# Nanobody variants against an Aeribacillus SCP2 domain-containing protein

The binder, a nanobody, covers a surface of the Aeribacillus SCP2 domain-containing protein where helices meet a strand and a short loop. Hydrophobic side chains lie there among polar and charged ones.

Target sequence: MFDFLLEKANDHHFLKPLFPARPMFIAFEFGQSIYCYQLDLEGLRRVDGNIESIDVKIIGNEEQMEELITGQLKLQQLMKLKAVKVEGRFRDILRLESVLSLLA

Starting nanobody: QVQLQESGGGLVQAGGSLRLSCTTSGFTFSNAVLSWFRQAPGEEREFVGAISPDVNITDYADSVEGRFTISRDNAKNTFYLQMNSLKTEDTAVYYCARAADSDLLVVDPDVYDVWGQGTQVTVSS

Predicted starting complex, target first:
């Protein structure tokens, strides 16, 4: 699921205007799994190990993550439905929502 | 008719606290992006902070982070700016503002379509 996003994000042409100059760290948590990513000017990539600070953390179940990643629902819609829990600064959450929408 | 009205401004000594209120009417309060801006004389409006629709996700300018807190009361159609540890640099007219939809640039005043008339905050040394 998330590995498909990494392949799509390697297309730099139309996504670069959304990529932050400072690295943005993102965690997706569902089930007993946590998936961490780094977004910066070079693109989106999975990161291993312990990340000391996460800018945006999304907590939900597998179905909700699939709905988000395929663009069936936007992040803010899932938040309003209380289908996911999100931690982070509002501008970072909005940036992530726009990146995910363009990848779907 | 959409209306926003600020209150709670005044004169306070540096290190003091104030709480501003923005009372709203004429729109679905819980669906709106709500923010505070401020403007010192001779300067452009400066972003202070924003709160997301419904779920209370916040964002603050670096200059006020840790000192200012935004909250909302959906039952009263009112949102607040709690200002602690005030500095003379916080002296400005404070405005509340609304955007009907989410927008990527919540820090940009141009994304907001309705504004209050402003309330003066003066911080003396």
């Amino acid at each position: 699921m998330f590995d498909f996003l990494l392949e799509k994000a390697n297309d730099h042409h139309f996504l670069k205007p959304l990529f932050p100059a400072r690295p943005m760290f993102i965690a997706f948590e569902f089930g007993q799994s946590i998936y961490c990513y780094q977004l910066d000017l070079e693109g989106l990539r999975r990161v291993d190990g312990n990340i000391e600070s996460i800018d945006v953390k999304i907590i939900g179940n597998e179905e909700q993550m699939e709905e988000l990643i395929t663009g069936q629902l936007k992040l803010q819609q899932l938040m309003k439905l209380k289908a996911v829990k999100v931690e982070g600064r509002f501008r970072d959450i909005l940036r992530l929502e726009s990146v995910l929408s363009l990848l779907a | 008719q959409v209306q926003l009205q600020e209150s709670g401004g005044g004169l306070v000594q540096a290190g003091g606290s104030l709480r501003l209120s923005c009372t709203t009417s004429g729109f679905t309060f819980s669906n709106a992006v709500l923010s505070w801006f401020r403007q010192a004389p001779g300067e452009e409006r400066e972003f202070v902070g924003a709160i997301s629709p419904d779920v209370n996700i916040t964002d603050y300018a670096d200059s006020v982070e840790g000192r200012f807190t935004i909250s909302r009361d959906n039952a009263k159609n009112t949102f607040y700016l709690q200002m602690n540890s005030l500095k003379t640099e916080d002296t400005a007219v404070y405005y509340c503002a609304r955007a009907a939809d989410s927008d990527l640039l919540v820090v940009d005043p141009d994304v907001y379509d309705v504004w209050g008339q402003g309330t003066q905050v003066t911080v003396s040394s």

Numbering runs sequentially along each chain, not by an antibody scheme. Below, positions 76 to 97 belong to the target and all others to the binder. Every structure and effect comes from comparing computed predictions, and none is measured. Each candidate is built on, and judged against, the best design so far, called the template.

## 1. I57->V, S102->F, L104->W and V107->Y

In CDR2, I57 rests on target M79, F90 and I93. In CDR3, S102 hydrogen-bonds to Q76, L104 touches L94, and V107 grazes R91. Can I make all four changes without losing binding?

Result: Yes, predicted binding improves, and this becomes the template. The pose shifts: F102 lies against target Q76, M79, K80 and F90, while W104 covers M79, F90, I93 and L94 and hydrogen-bonds to E97. V57 meets V86, F90 and I93, and Y107 has no lasting contact. Binder A50 and N56 join the interface as V33, S52 and V55 recede. Broader hydrophobic burial may explain the gain, but no single change can be credited.

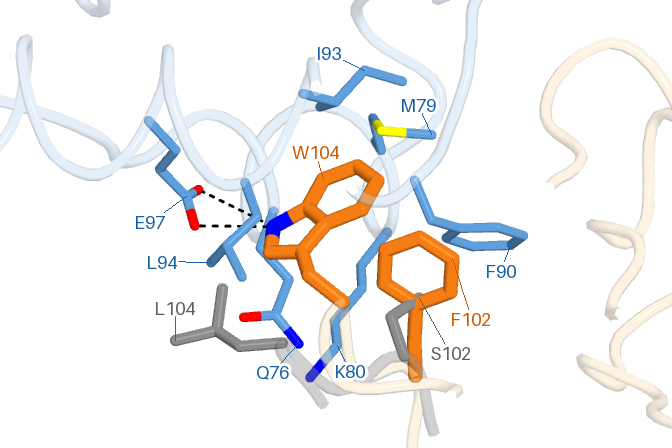
L104->W and S102->F near target Q76, M79 and F90, with the old binder laid onto the new pose, old side chains gray, new ones orange and target residues blue. In every panel, a dashed line is a polar contact in that particular model; a bond that most other predictions lack is treated as absent in the text.

## 2. D103->G

D103, in CDR3, only brushes target Q76 and F90. Where does D103->G stand relative to the template?

Result: Far behind in predicted binding, with no reliable placement on the target. Such faint contacts do not explain the loss; glycine may make the loop too flexible.

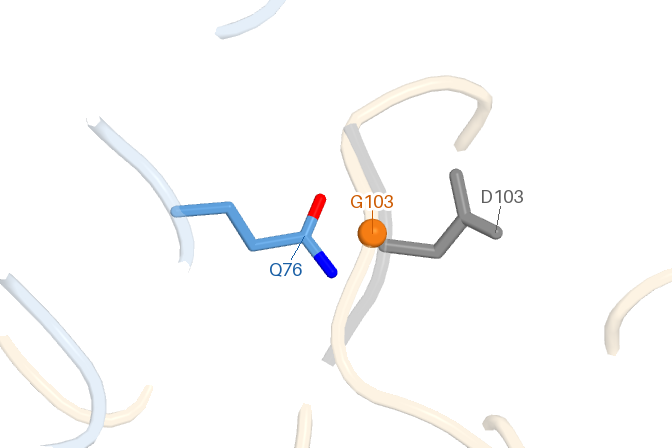
D103->G beside target Q76.

## 3. D59->Y

D59, in CDR2, lies against target R89, F90 and R91, forming a salt bridge with R91 and a hydrogen bond to its backbone. Were the binder to carry D59->Y, how would it fare?

Result: Far worse than the template, by prediction, and no convincing pose emerges. A bulky, neutral tyrosine probably cannot replace a carboxylate beside this positively charged loop.

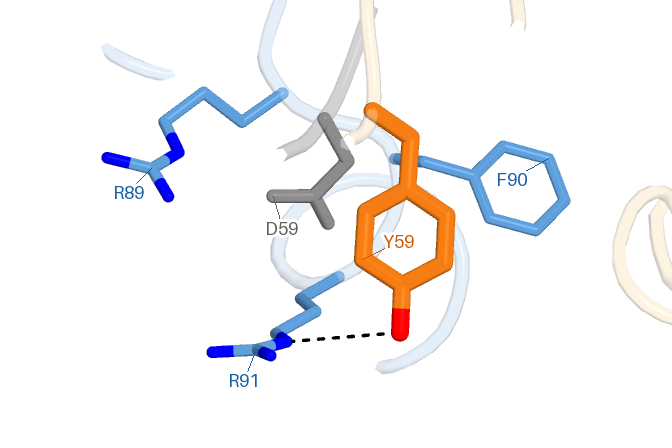
D59->Y beside target R89, F90 and R91.

## 4. W104->L

W104 spans target Q76, M79, F90, I93 and L94 and hydrogen-bonds to E97. Can I order W104->L without worrying about losing binding?

Result: Yes, binding is predicted to improve, and leucine is carried forward. L104 gives up the E97 bond but keeps the hydrophobic partners, and its backbone takes over from F102 in bonding to Q76. Binder N31 gains a hydrogen bond to K82, and D59 a salt bridge to R89. The smaller side chain may let the whole binder seat better.

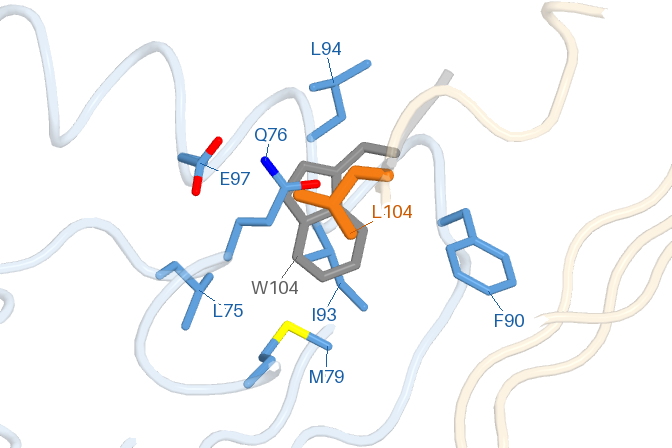
W104->L among target Q76, M79, F90, I93, L94 and E97.

## 5. L104->G

L104 nestles among target Q76, M79, F90, I93 and L94. Where does L104->G stand against the template?

Result: Far behind, with no dependable pose predicted. Removing the side chain probably leaves the hydrophobic patch uncovered and may also loosen CDR3.

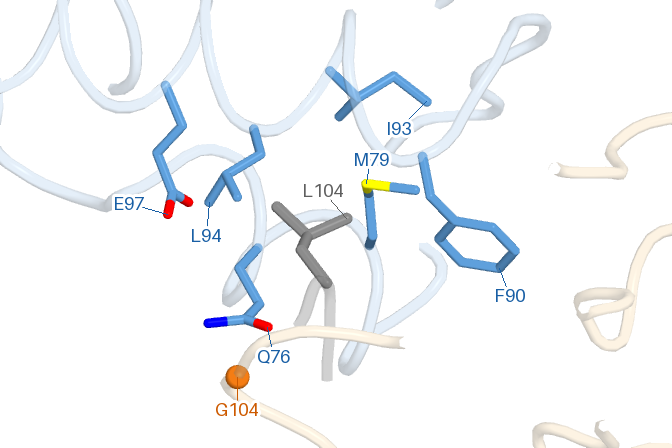
L104->G laid onto the earlier design's pose, near target M79, F90, I93 and L94.

## 6. L104->F

L104 covers that same patch, its backbone bonded to target Q76. How would a binder carrying L104->F fare?

Result: Predicted binding is worse, so leucine stays. F104 reaches target E97 but loses F90, and the backbone bond to Q76 returns to F102. With tryptophan also trailing leucine, aromatic rings seem to fit less well here.

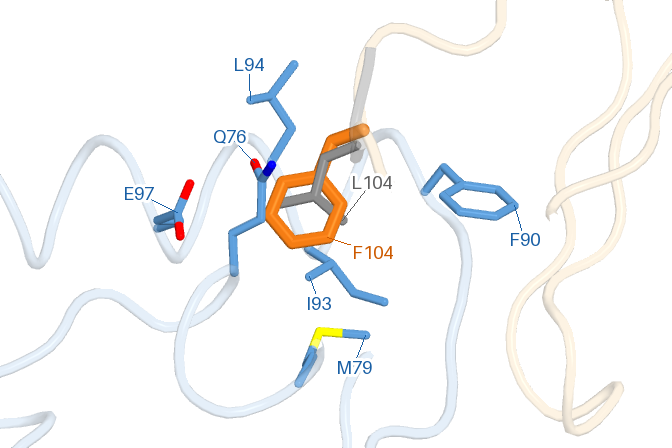
L104->F among target Q76, M79, F90, I93, L94 and E97.

## 7. F102->M

F102 leans on target Q76, M79, K80 and F90. Can I order F102->M without sacrificing binding?

Result: Yes, binding is expected to hold steady, and the template stays as it is. M102 keeps M79, K80 and F90 while losing Q76, which suggests that a flexible hydrophobic chain can stand in for the ring.

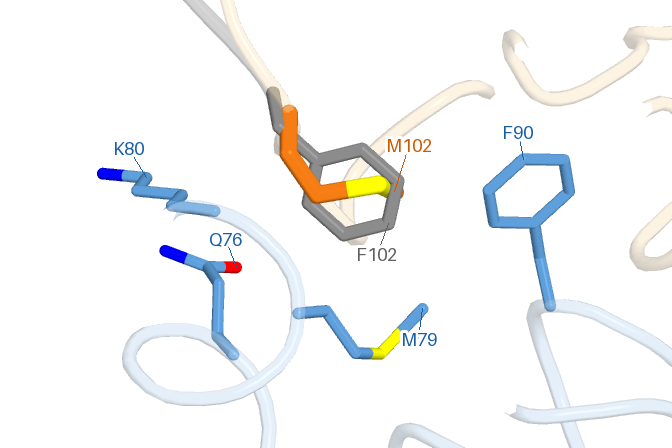
F102->M beside target Q76, M79, K80 and F90.

## 8. S52->Y, N56->M, V57->H and T58->W

In CDR2, S52 grazes target F90, N56 touches E87, and V57 meets R89, F90 and I93. Backbone hydrogen bonds join N56 to G88, and T58 to G88 and F90. Where does this candidate stand?

Result: Far behind the template in predicted binding. Y52 and M56 behave like their predecessors, H57 bonds to the backbone of target V86, and binder Y107 to that of R91. W58 lies on G88 and R89 but loses its backbone bond to G88. Disturbed backbone pairing or a polar histidine among hydrophobic neighbours could be responsible, though neither is isolated.

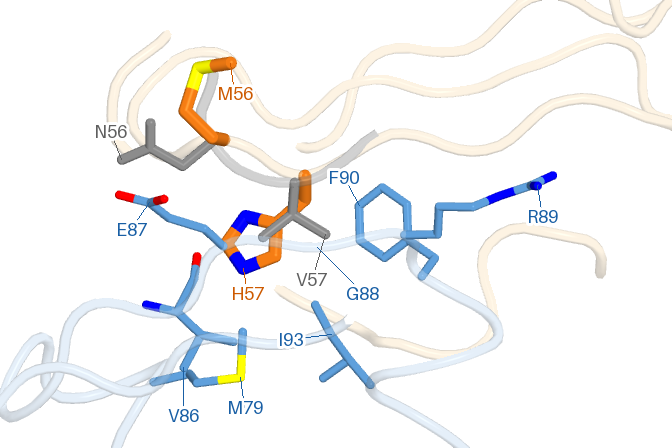
V57->H and N56->M near target M79, V86, E87, G88 and F90.

## 9. S52->T, V57->Q, D103->G and L104->F

S52 and D103 scarcely reach the target, whereas V57 and L104 both press on target F90 and I93. Were the binder to carry these four changes, how would it fare?

Result: Far worse, with no settled pose predicted. D103->G and L104->F each hurt alone and plausibly contribute; the effects of the other two cannot be separated.

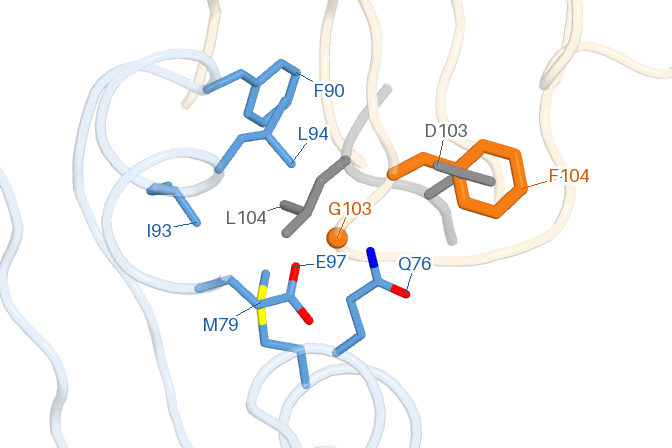
L104->F and D103->G near target Q76, M79, F90 and L94.

## 10. N31->R, F102->Y, L104->I and V106->I

N31, in CDR1, hydrogen-bonds to target K82, while F102, L104 and V106 gather around target F90. Can I order this combination and keep binding?

Result: No, predicted binding drops sharply, and the binder finds no reliable position. Arginine may be repelled by K82, or the reshaped CDR3 side chains may fit poorly. The cause remains unresolved.

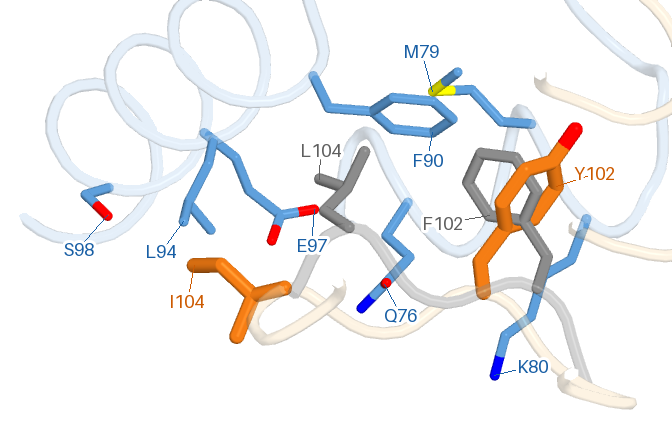
L104->I and F102->Y laid onto the earlier design's pose, near target Q76, M79, K80, F90 and L94.

## 11. D59->Y

In the current template, D59 forms salt bridges with both target R89 and R91. Where does D59->Y stand in this setting?

Result: Far behind, again without a credible predicted pose. The same loss with either tryptophan or leucine at binder position 104 suggests that the aspartate matters in its own right.

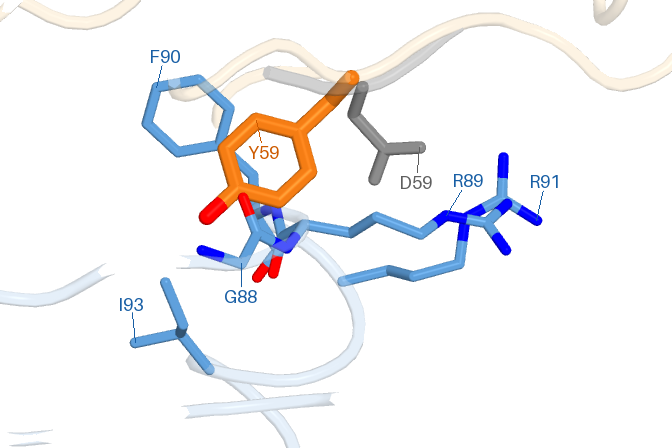
D59->Y laid onto the earlier design's pose, beside target R89, F90 and R91.

## 12. N56->D, D59->R, F102->L and L104->I

N56 touches target E87, D59 pairs with R89 and R91, and F102 and L104 share Q76, M79 and F90. How would a binder with these changes fare?

Result: Far worse by prediction, with no trustworthy pose. R59 would face the target's arginines and D56 its glutamate, so charge repulsion is plausible, although no change is tested separately here.

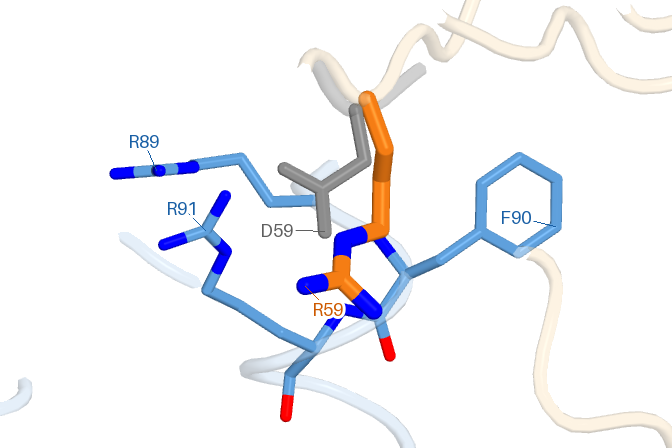
D59->R laid onto the earlier design's pose, beside target R89, F90 and R91.

## 13. F102->L

F102 sits against target Q76, M79, K80 and F90. Can I order F102->L alone without losing binding?

Result: Yes, predicted binding holds about level, and the template keeps phenylalanine. L102 retains Q76, M79 and K80 but not F90. Phenylalanine, methionine and leucine all reach M79 and K80, which may be this position's main job.

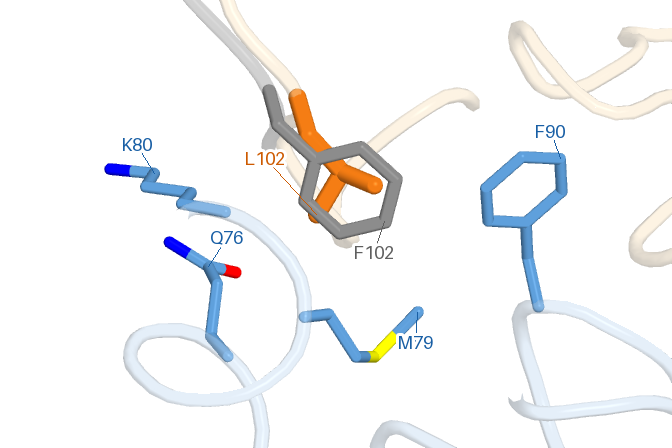
F102->L beside target Q76, M79, K80 and F90.

## 14. A50->M

A50, in CDR2, sets its methyl group against target F90. Where does A50->M stand relative to the template?

Result: Far behind in computed binding. M50 hardly reaches F90, which binder Y107 now contacts. F102 loses target Q76 and K80, and L104 loses its backbone bond to Q76. The longer side chain probably does not fit and pushes CDR3 out of place.

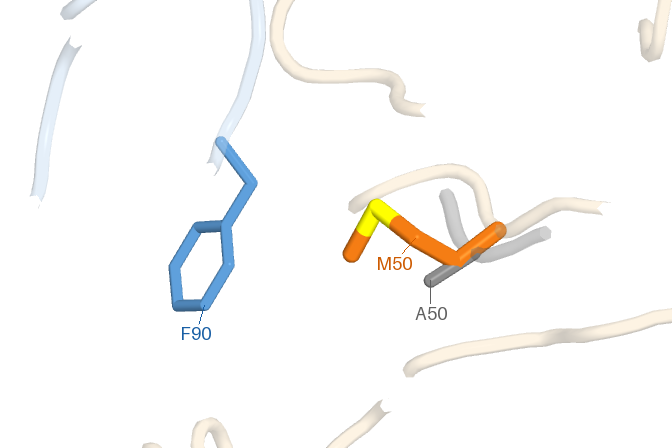
A50->M beside target F90.

## 15. D103->H

D103 makes only glancing contact with target Q76 and F90. Were the binder to carry D103->H, how would it fare?

Result: It is predicted to be on par with the template, which is retained. H103 touches the target just as lightly. The negative charge appears dispensable, supporting the idea that glycine's penalty arises from the loop backbone.

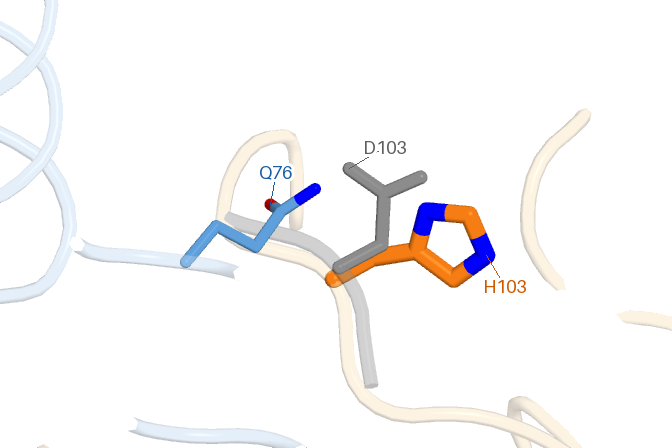
D103->H beside target Q76.

## 16. D59->S

D59 pairs with target R89 and R91 and hydrogen-bonds to the R91 backbone. Can I order D59->S without risking binding?

Result: No, predicted binding falls steeply, leaving no well-defined pose. Since small serine fares poorly as well as large tyrosine, the missing carboxylate is a likelier cause than crowding.

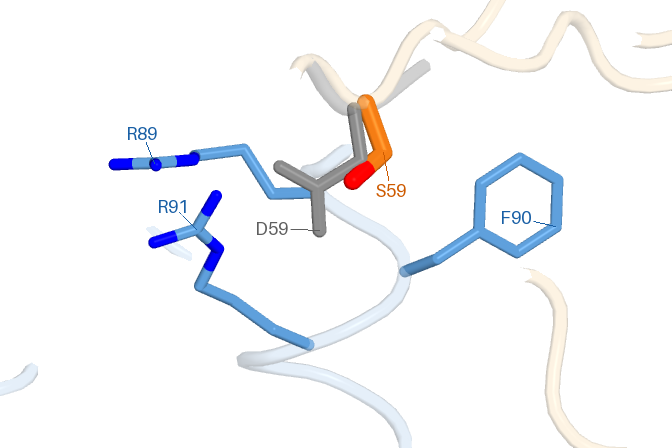
D59->S laid onto the earlier design's pose, beside target R89, F90 and R91.

## 17. V55->G

V55, in CDR2, has no persistent contact with the target. Where does V55->G stand against the template?

Result: Ahead in predicted binding, and it becomes the template. G55 makes no lasting contact either, so contacts do not explain the gain. Glycine may ease the turn leading into binder residues 56 to 59.

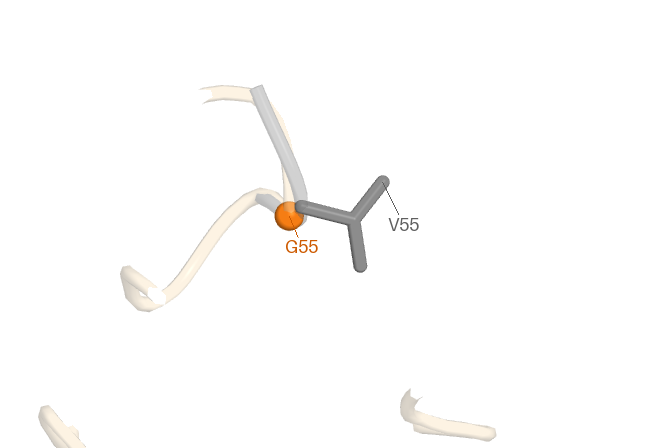
V55->G, with no target residue close enough to be drawn.

## 18. T58->V, D59->S, D103->S and V106->I

T58 pairs its backbone with target G88 and F90, D59 bridges R89 and R91, D103 skims Q76 and F90, and V106 rests on F90. How would a binder with all four changes fare?

Result: Far worse than the template, with no secure pose predicted. D59->S causes a large loss alone and may suffice here; the other changes cannot be judged individually.

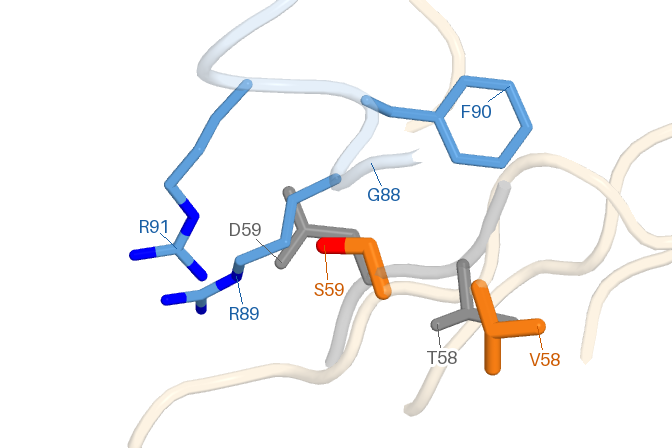
D59->S and T58->V laid onto the earlier design's pose, beside target G88, R89, F90 and R91.

## The best design

Candidate 17 is the best overall, carrying V55->G, I57->V, S102->F and V107->Y relative to the start. It is predicted to bind far better than the starting nanobody, and its interface is modelled with confidence.

Final nanobody: QVQLQESGGGLVQAGGSLRLSCTTSGFTFSNAVLSWFRQAPGEEREFVGAISPDGNVTDYADSVEGRFTISRDNAKNTFYLQMNSLKTEDTAVYYCARAADFDLLVYDPDVYDVWGQGTQVTVSS

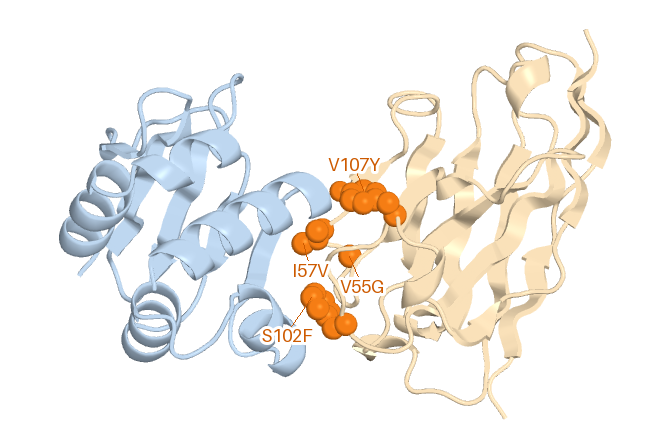
The whole final complex, with the target pale blue, the binder pale orange and side chains that differ from the start as orange spheres.

## What does this target want from a binder?

The predictions favor a snug hydrophobic fit around target F90, supplied by binder A50, V57, L104 and V106. Leucine is the preferred residue among those tried at 104, where it also covers target M79, I93 and L94. Position 50 favors small alanine, while 102 accepts phenylalanine, methionine or leucine against M79 and K80.

Around that core, they favor acidic partners for the target's basic residues, most clearly D59 against R89 and R91. In the final model, binder D62, E65 and D101 also pair with R91, R89 and K80 respectively, though none is varied. The backbone of N56 and T58 pairs with the target's around G88 and F90, and glycine is preferred to valine at nearby 55.

The predictions argue against replacing D59, enlarging A50, putting glycine at 103 or 104, or placing an aromatic ring at 104.